User: The target is large ribosomal subunit protein uL29 from Euryarchaeota: MGKFKLRPDEIREMTPEERREKLKELKAELLREMTSKSISGVPDNPGRVKEIKKNIARILTTEREEELRKIRETEKG

The starting antibody Fv is: VH: QVQLQESGPGLVKPSQTLSLTCSFSGFPDPNRSYIMGWIRQPSGKGLEWLAHIGQRGRIRYNPSLKSRLTISKDTSKNQVSLKITSVTAADTAVYFCAHMYNGSFYYQYWGQGTLVTVSS VL: DIQMTQSTSSLSASVGDRVTITCRASQSIGDRFNWYQQKPGKAVKLLIYYASILQSGVPSRFSGSGSGTDYTLTISSLQQEDFATYFCQQSYSPYPTFGQGTKLEIK

Where is the site?

Reply: It spans two highly charged stretches of the target, Arg7 to Arg20 and the helical Glu66 to Thr74. All structures and outcomes here are computed, not measured. Numbering is sequential along each chain; H: and L: mark the binder's heavy and light chains, and unprefixed residues are the target's. Each step is compared with the parent, the best design so far.

User: Is the H:p.Tyr106Pro/L:p.Tyr92Arg variant a stronger or weaker binder than the parent?

Reply: Far weaker, by prediction. In the parent, H:Tyr106 in CDR-H3 grazes Glu73, while L:Tyr92 in CDR-L3 lies against Pro16 and Glu17, its backbone hydrogen-bonding to Thr15 and Glu17. The variant cannot be placed reliably, and neither edit can be blamed alone.

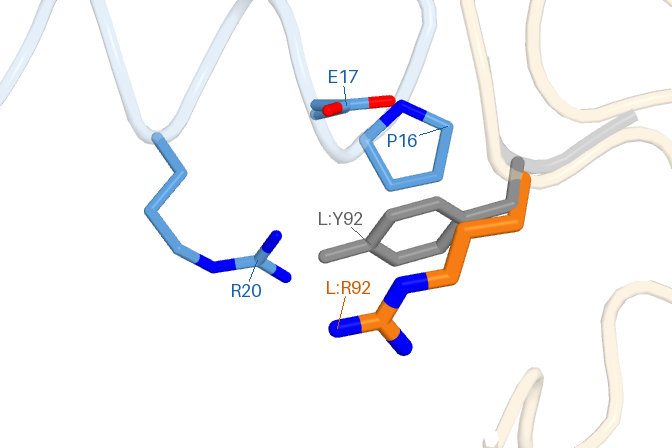
L:p.Tyr92Arg beside Pro16, Glu17 and Arg20, with the old side chain gray, the new one orange and target residues blue. Dashes in these pictures mark polar contacts in a single prediction; the text counts only contacts that most of the models share.

User: Which direction does affinity move with L:p.Asp31Tyr/L:p.Tyr49Lys?

Reply: Downward, as modelled. L:Asp31 in CDR-L1 forms a salt bridge with Lys70, and framework residue L:Tyr49 rests on Glu73 and hydrogen-bonds to it. Losing either pairing could matter, but the new contacts are uncertain.

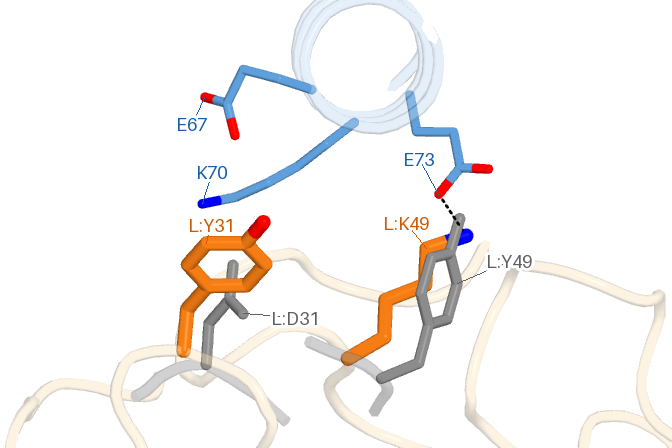
L:p.Asp31Tyr/L:p.Tyr49Lys with Glu67, Lys70 and Glu73.

User: Could H:p.Ile35Val/H:p.Tyr106Ile give the binder a tighter hold?

Reply: No, a looser hold is predicted. H:Ile35 in CDR-H1 only brushes Glu13, as H:Tyr106 does Glu73. With no dependable pose for the variant, these light contacts leave the loss unexplained.

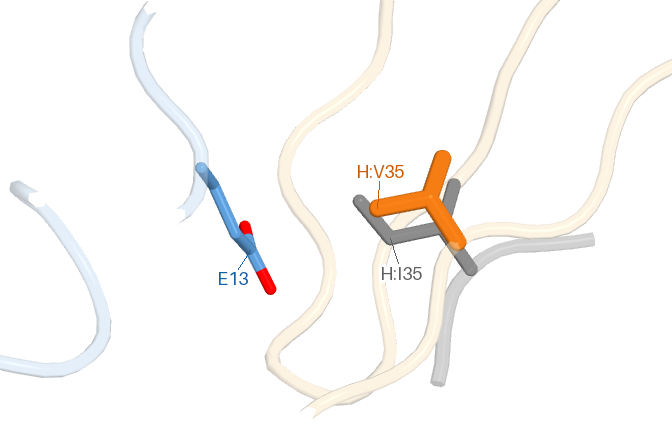
H:p.Ile35Val beside Glu13.

User: Does H:p.Asn102Tyr make a stronger or weaker binder?

Reply: A far weaker one, as computed. H:Asn102 in CDR-H3 hydrogen-bonds to the backbone of Asp9 and Glu13 and nestles against Arg12 and Glu13. A bulky ring probably cannot fit where this small amide does, though the variant's placement is unresolved.

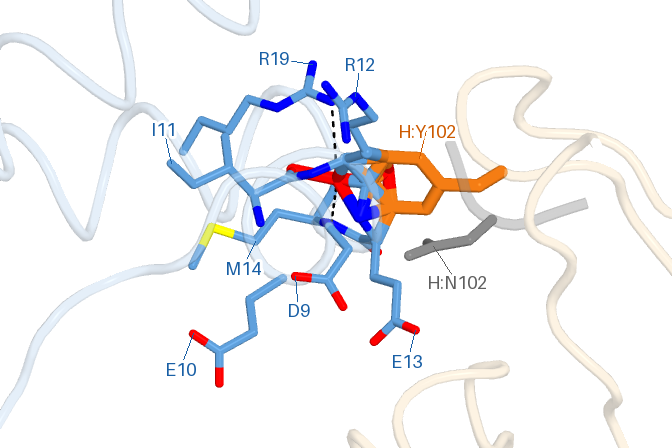
H:p.Asn102Tyr with Asp9 through Met14, and Arg19.

User: Which way does affinity go with L:p.Tyr92Arg/L:p.Pro94Thr?

Reply: Downward, by prediction. L:Arg92 only skims Thr15 and Glu17, losing the tyrosine's packing and backbone bonds. Nearby, L:Thr94 hydrogen-bonds to Glu18 and sits against it, whereas proline covers both Glu17 and Glu18. Lost packing is a plausible cause, although the edits are not separated.

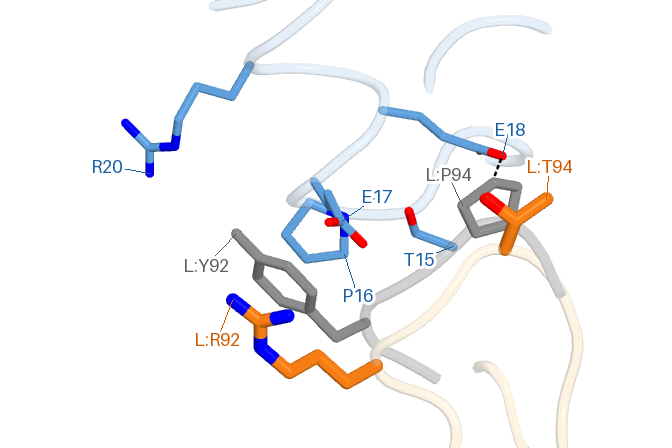
L:p.Tyr92Arg/L:p.Pro94Thr with Thr15 through Glu18, and Arg20.

User: Could L:p.Asp31Asn/L:p.Tyr92Asp tighten the hold?

Reply: No, the modelled hold loosens. Neutral L:Asn31 loses the Lys70 salt bridge. L:Asp92 gains one with Arg20 but stops packing against Pro16 and Glu17, and H:Arg56 loses its bridge to Asp9. The new charge pair apparently cannot offset these losses.

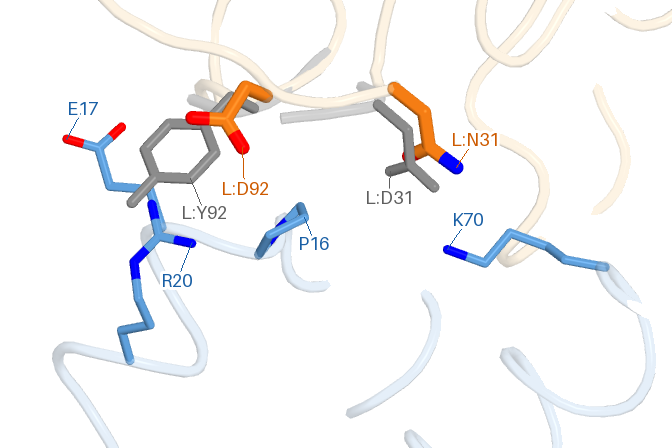
L:p.Asp31Asn/L:p.Tyr92Asp with Pro16, Glu17, Arg20 and Lys70.

User: Is H:p.Arg32Gln/L:p.Tyr92Trp stronger or weaker than the parent?

Reply: Stronger, by prediction, so it becomes the parent. H:Arg32 in CDR-H1 sits near the similarly positive Arg69; glutamine removes that charge and makes no lasting contact. L:Trp92 keeps the tyrosine's contacts and extends its packing to Arg20. Either reduced repulsion or the broader ring could help.

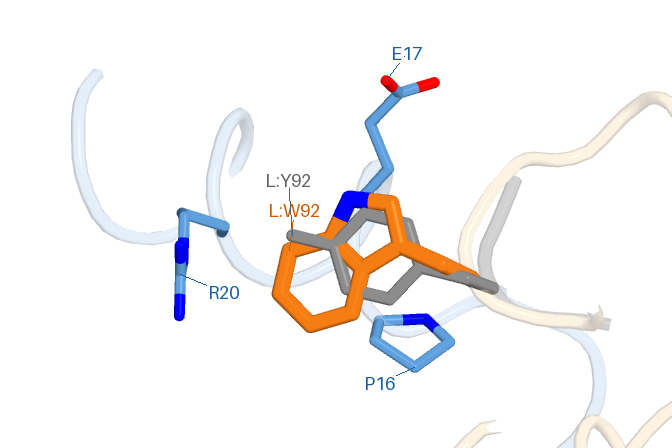
L:p.Tyr92Trp with Pro16, Glu17 and Arg20.

User: Where does affinity move with L:p.Trp92Tyr?

Reply: Downward, as computed. Tyrosine hydrogen-bonds to Arg20 instead of lying against it. Because H:Gln32 stays, this reversal isolates a benefit of tryptophan, probably its larger packing surface.

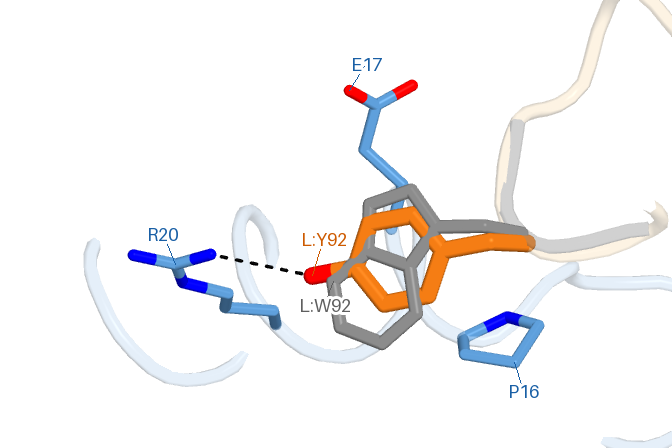
L:p.Trp92Tyr with Pro16, Glu17 and Arg20.

User: Could H:p.Arg56Gly give a tighter hold?

Reply: No, the predicted hold stays similar, and the parent stands. H:Arg56 in CDR-H2 forms a salt bridge with Asp9 but also lies near Arg7. Glycine contacts neither steadily, so lost attraction and relieved repulsion may cancel.

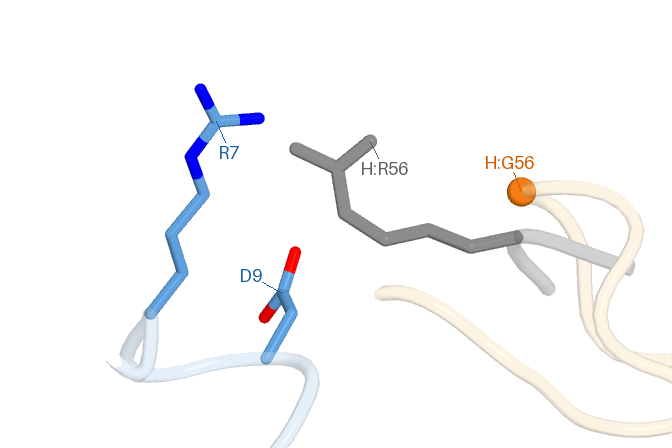
H:p.Arg56Gly with Arg7 and Asp9.

User: Is the H:p.Arg60Tyr variant stronger or weaker?

Reply: Neither; it is modelled about on par and is not kept. H:Arg60 in CDR-H2 hydrogen-bonds to the Glu13 backbone and pairs with the charge of Glu18. Tyrosine instead leans on Glu18 and hydrogen-bonds to it, apparently a fair exchange.

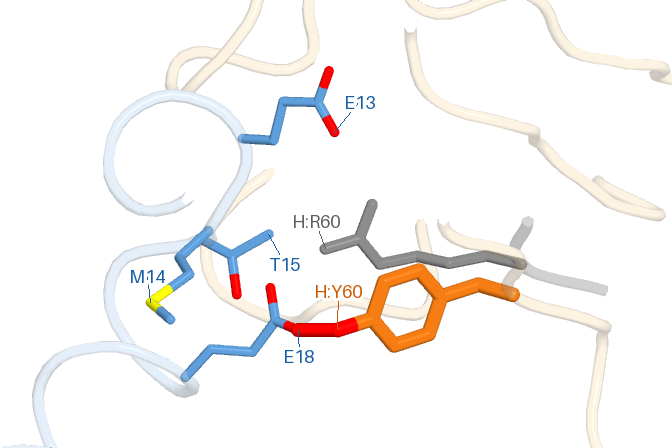
H:p.Arg60Tyr with Glu13, Met14, Thr15 and Glu18.

User: Which direction does affinity take with L:p.Ile53Thr?

Reply: Downward, by prediction. L:Ile53 in CDR-L2 lightly touches Lys70, Glu73 and Thr74, while threonine just reaches Thr74. The larger nonpolar side chain may better cover the hydrocarbon stems of Lys70 and Glu73, though such faint contacts are thin evidence.

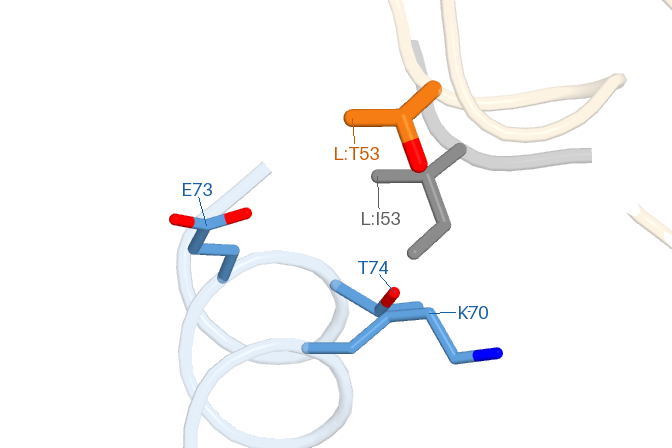
L:p.Ile53Thr with Lys70, Glu73 and Thr74.

User: Might H:p.Arg60Glu/L:p.Pro94Tyr hold the target more tightly?

Reply: No, a far looser hold is expected, and no trustworthy pose emerges. Glutamate could repel Glu18, the arginine's partner, while tyrosine could crowd the proline's place against Glu17 and Glu18. Their separate effects are unknown.

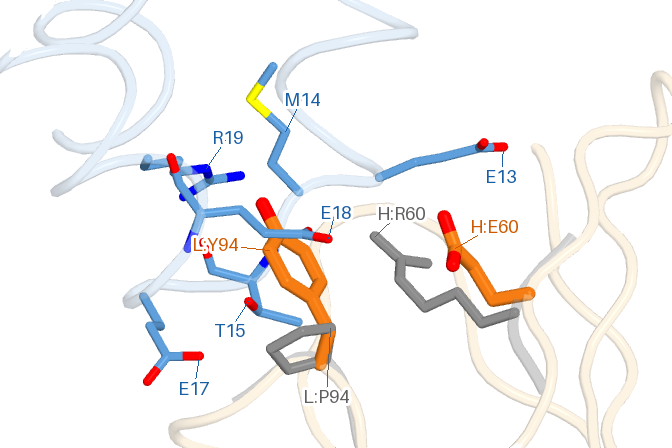
H:p.Arg60Glu/L:p.Pro94Tyr laid onto the parent's pose, near Glu13, Glu17 and Glu18.

User: Does H:p.Gln55Arg/H:p.Arg60Asn bind more strongly or more weakly?

Reply: Far more weakly, as modelled. In the parent's CDR-H2, the H:Gln55 backbone and H:Arg60 both hydrogen-bond to Glu13. Asparagine may be too short to reach Glu18 as arginine and tyrosine do, but the pose is uncertain and H:Arg55 could equally be responsible.

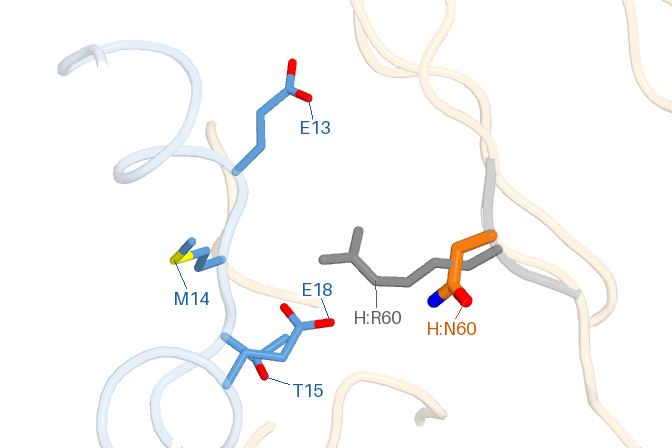
H:p.Arg60Asn laid onto the parent's pose, with Glu13, Met14, Thr15 and Glu18.

User: Which way does affinity move with L:p.Arg32Ser?

Reply: Upward, by prediction, making this the parent. L:Arg32 in CDR-L1 rests on Pro16 and forms a salt bridge with Glu66, but sits close to Arg19. Serine merely grazes Pro16. Meanwhile, L:Tyr50 gains packing and a hydrogen bond with Glu66, and H:Tyr106 hydrogen-bonds to Arg69. The small neutral residue may relieve repulsion and let both tyrosines settle against the helix.

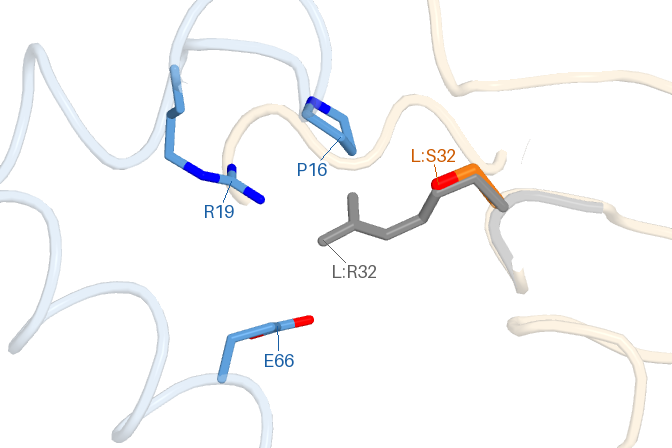
L:p.Arg32Ser with Pro16, Arg19 and Glu66.

User: Could L:p.Ile53Glu tighten the hold?

Reply: No, the computed hold is far looser. In this parent, L:Ile53 sits firmly against Lys70 and Glu73. Glutamate instead contacts and hydrogen-bonds to Thr74, perhaps repelled by Glu73. Other contacts shift too: H:Asn102 gains hydrogen bonds to the target backbone, while H:Gln55 and H:Tyr106 lose their bonds to Glu13 and Arg69.

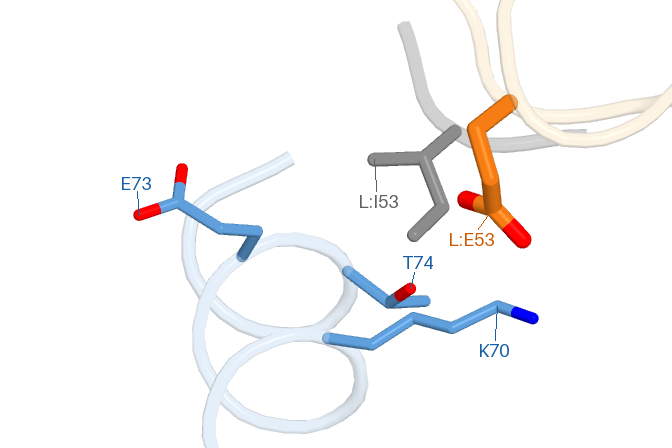
L:p.Ile53Glu with Lys70, Glu73 and Thr74.

User: Is H:p.Ser33Gly/H:p.Gly103His stronger or weaker than the parent?

Reply: Neither; predicted binding is about level, so the parent stays. In CDR-H1, H:Gly33 gives up a faint touch on Glu13. In CDR-H3, H:His103 trades glycine's backbone hydrogen bond with Arg12 for packing against that residue, a contact H:Asn102 loses. These changes may balance out.

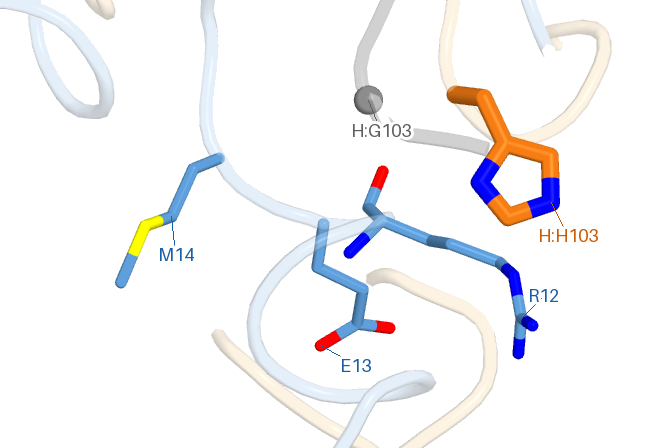
H:p.Gly103His with Arg12, Glu13 and Met14.

User: Which design is best overall?

Reply: The one carrying H:p.Arg32Gln/L:p.Arg32Ser/L:p.Tyr92Trp. It is predicted to bind far better than the start, with moderate confidence in its interface.

Its sequence is: VH: QVQLQESGPGLVKPSQTLSLTCSFSGFPDPNQSYIMGWIRQPSGKGLEWLAHIGQRGRIRYNPSLKSRLTISKDTSKNQVSLKITSVTAADTAVYFCAHMYNGSFYYQYWGQGTLVTVSS VL: DIQMTQSTSSLSASVGDRVTITCRASQSIGDSFNWYQQKPGKAVKLLIYYASILQSGVPSRFSGSGSGTDYTLTISSLQQEDFATYFCQQSWSPYPTFGQGTKLEIK

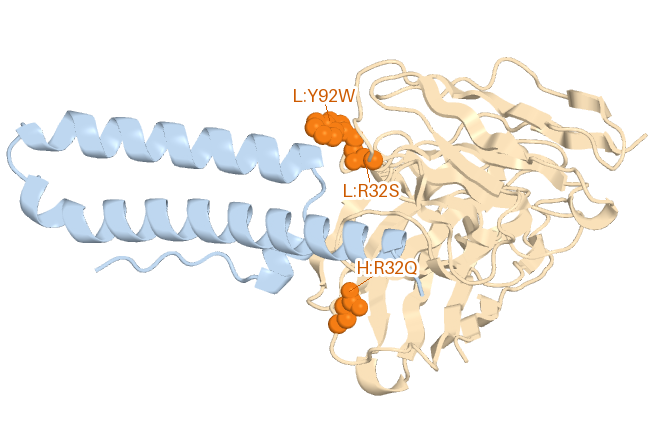
The whole final complex, with the target pale blue, the binder pale orange and side chains that differ from the start as orange spheres.

User: What does this target want from a binder?

Reply: The predictions favor a broad aromatic, L:Trp92, over Pro16, Glu17 and Arg20; a nonpolar L:Ile53 against Lys70 and Glu73; a compact H:Asn102 beside Arg12; and a small neutral L:Ser32. Along the helix, L:Tyr49, L:Tyr50 and H:Tyr106 supply hydrogen bonds and L:Asp31 pairs with Lys70, though none is tested alone. Facing Glu18, either H:Arg60 or H:Tyr60 serves, while H:Arg56 appears dispensable.

They disfavor a bulky ring replacing H:Asn102 and a polar or acidic replacement for L:Ile53. Less certainly, since the evidence comes from paired edits, they disfavor charged residues at the L:Trp92 position and short or acidic ones replacing H:Arg60. Binder arginines near target arginines also deserve caution, because a salt bridge may not repay the repulsion beside it.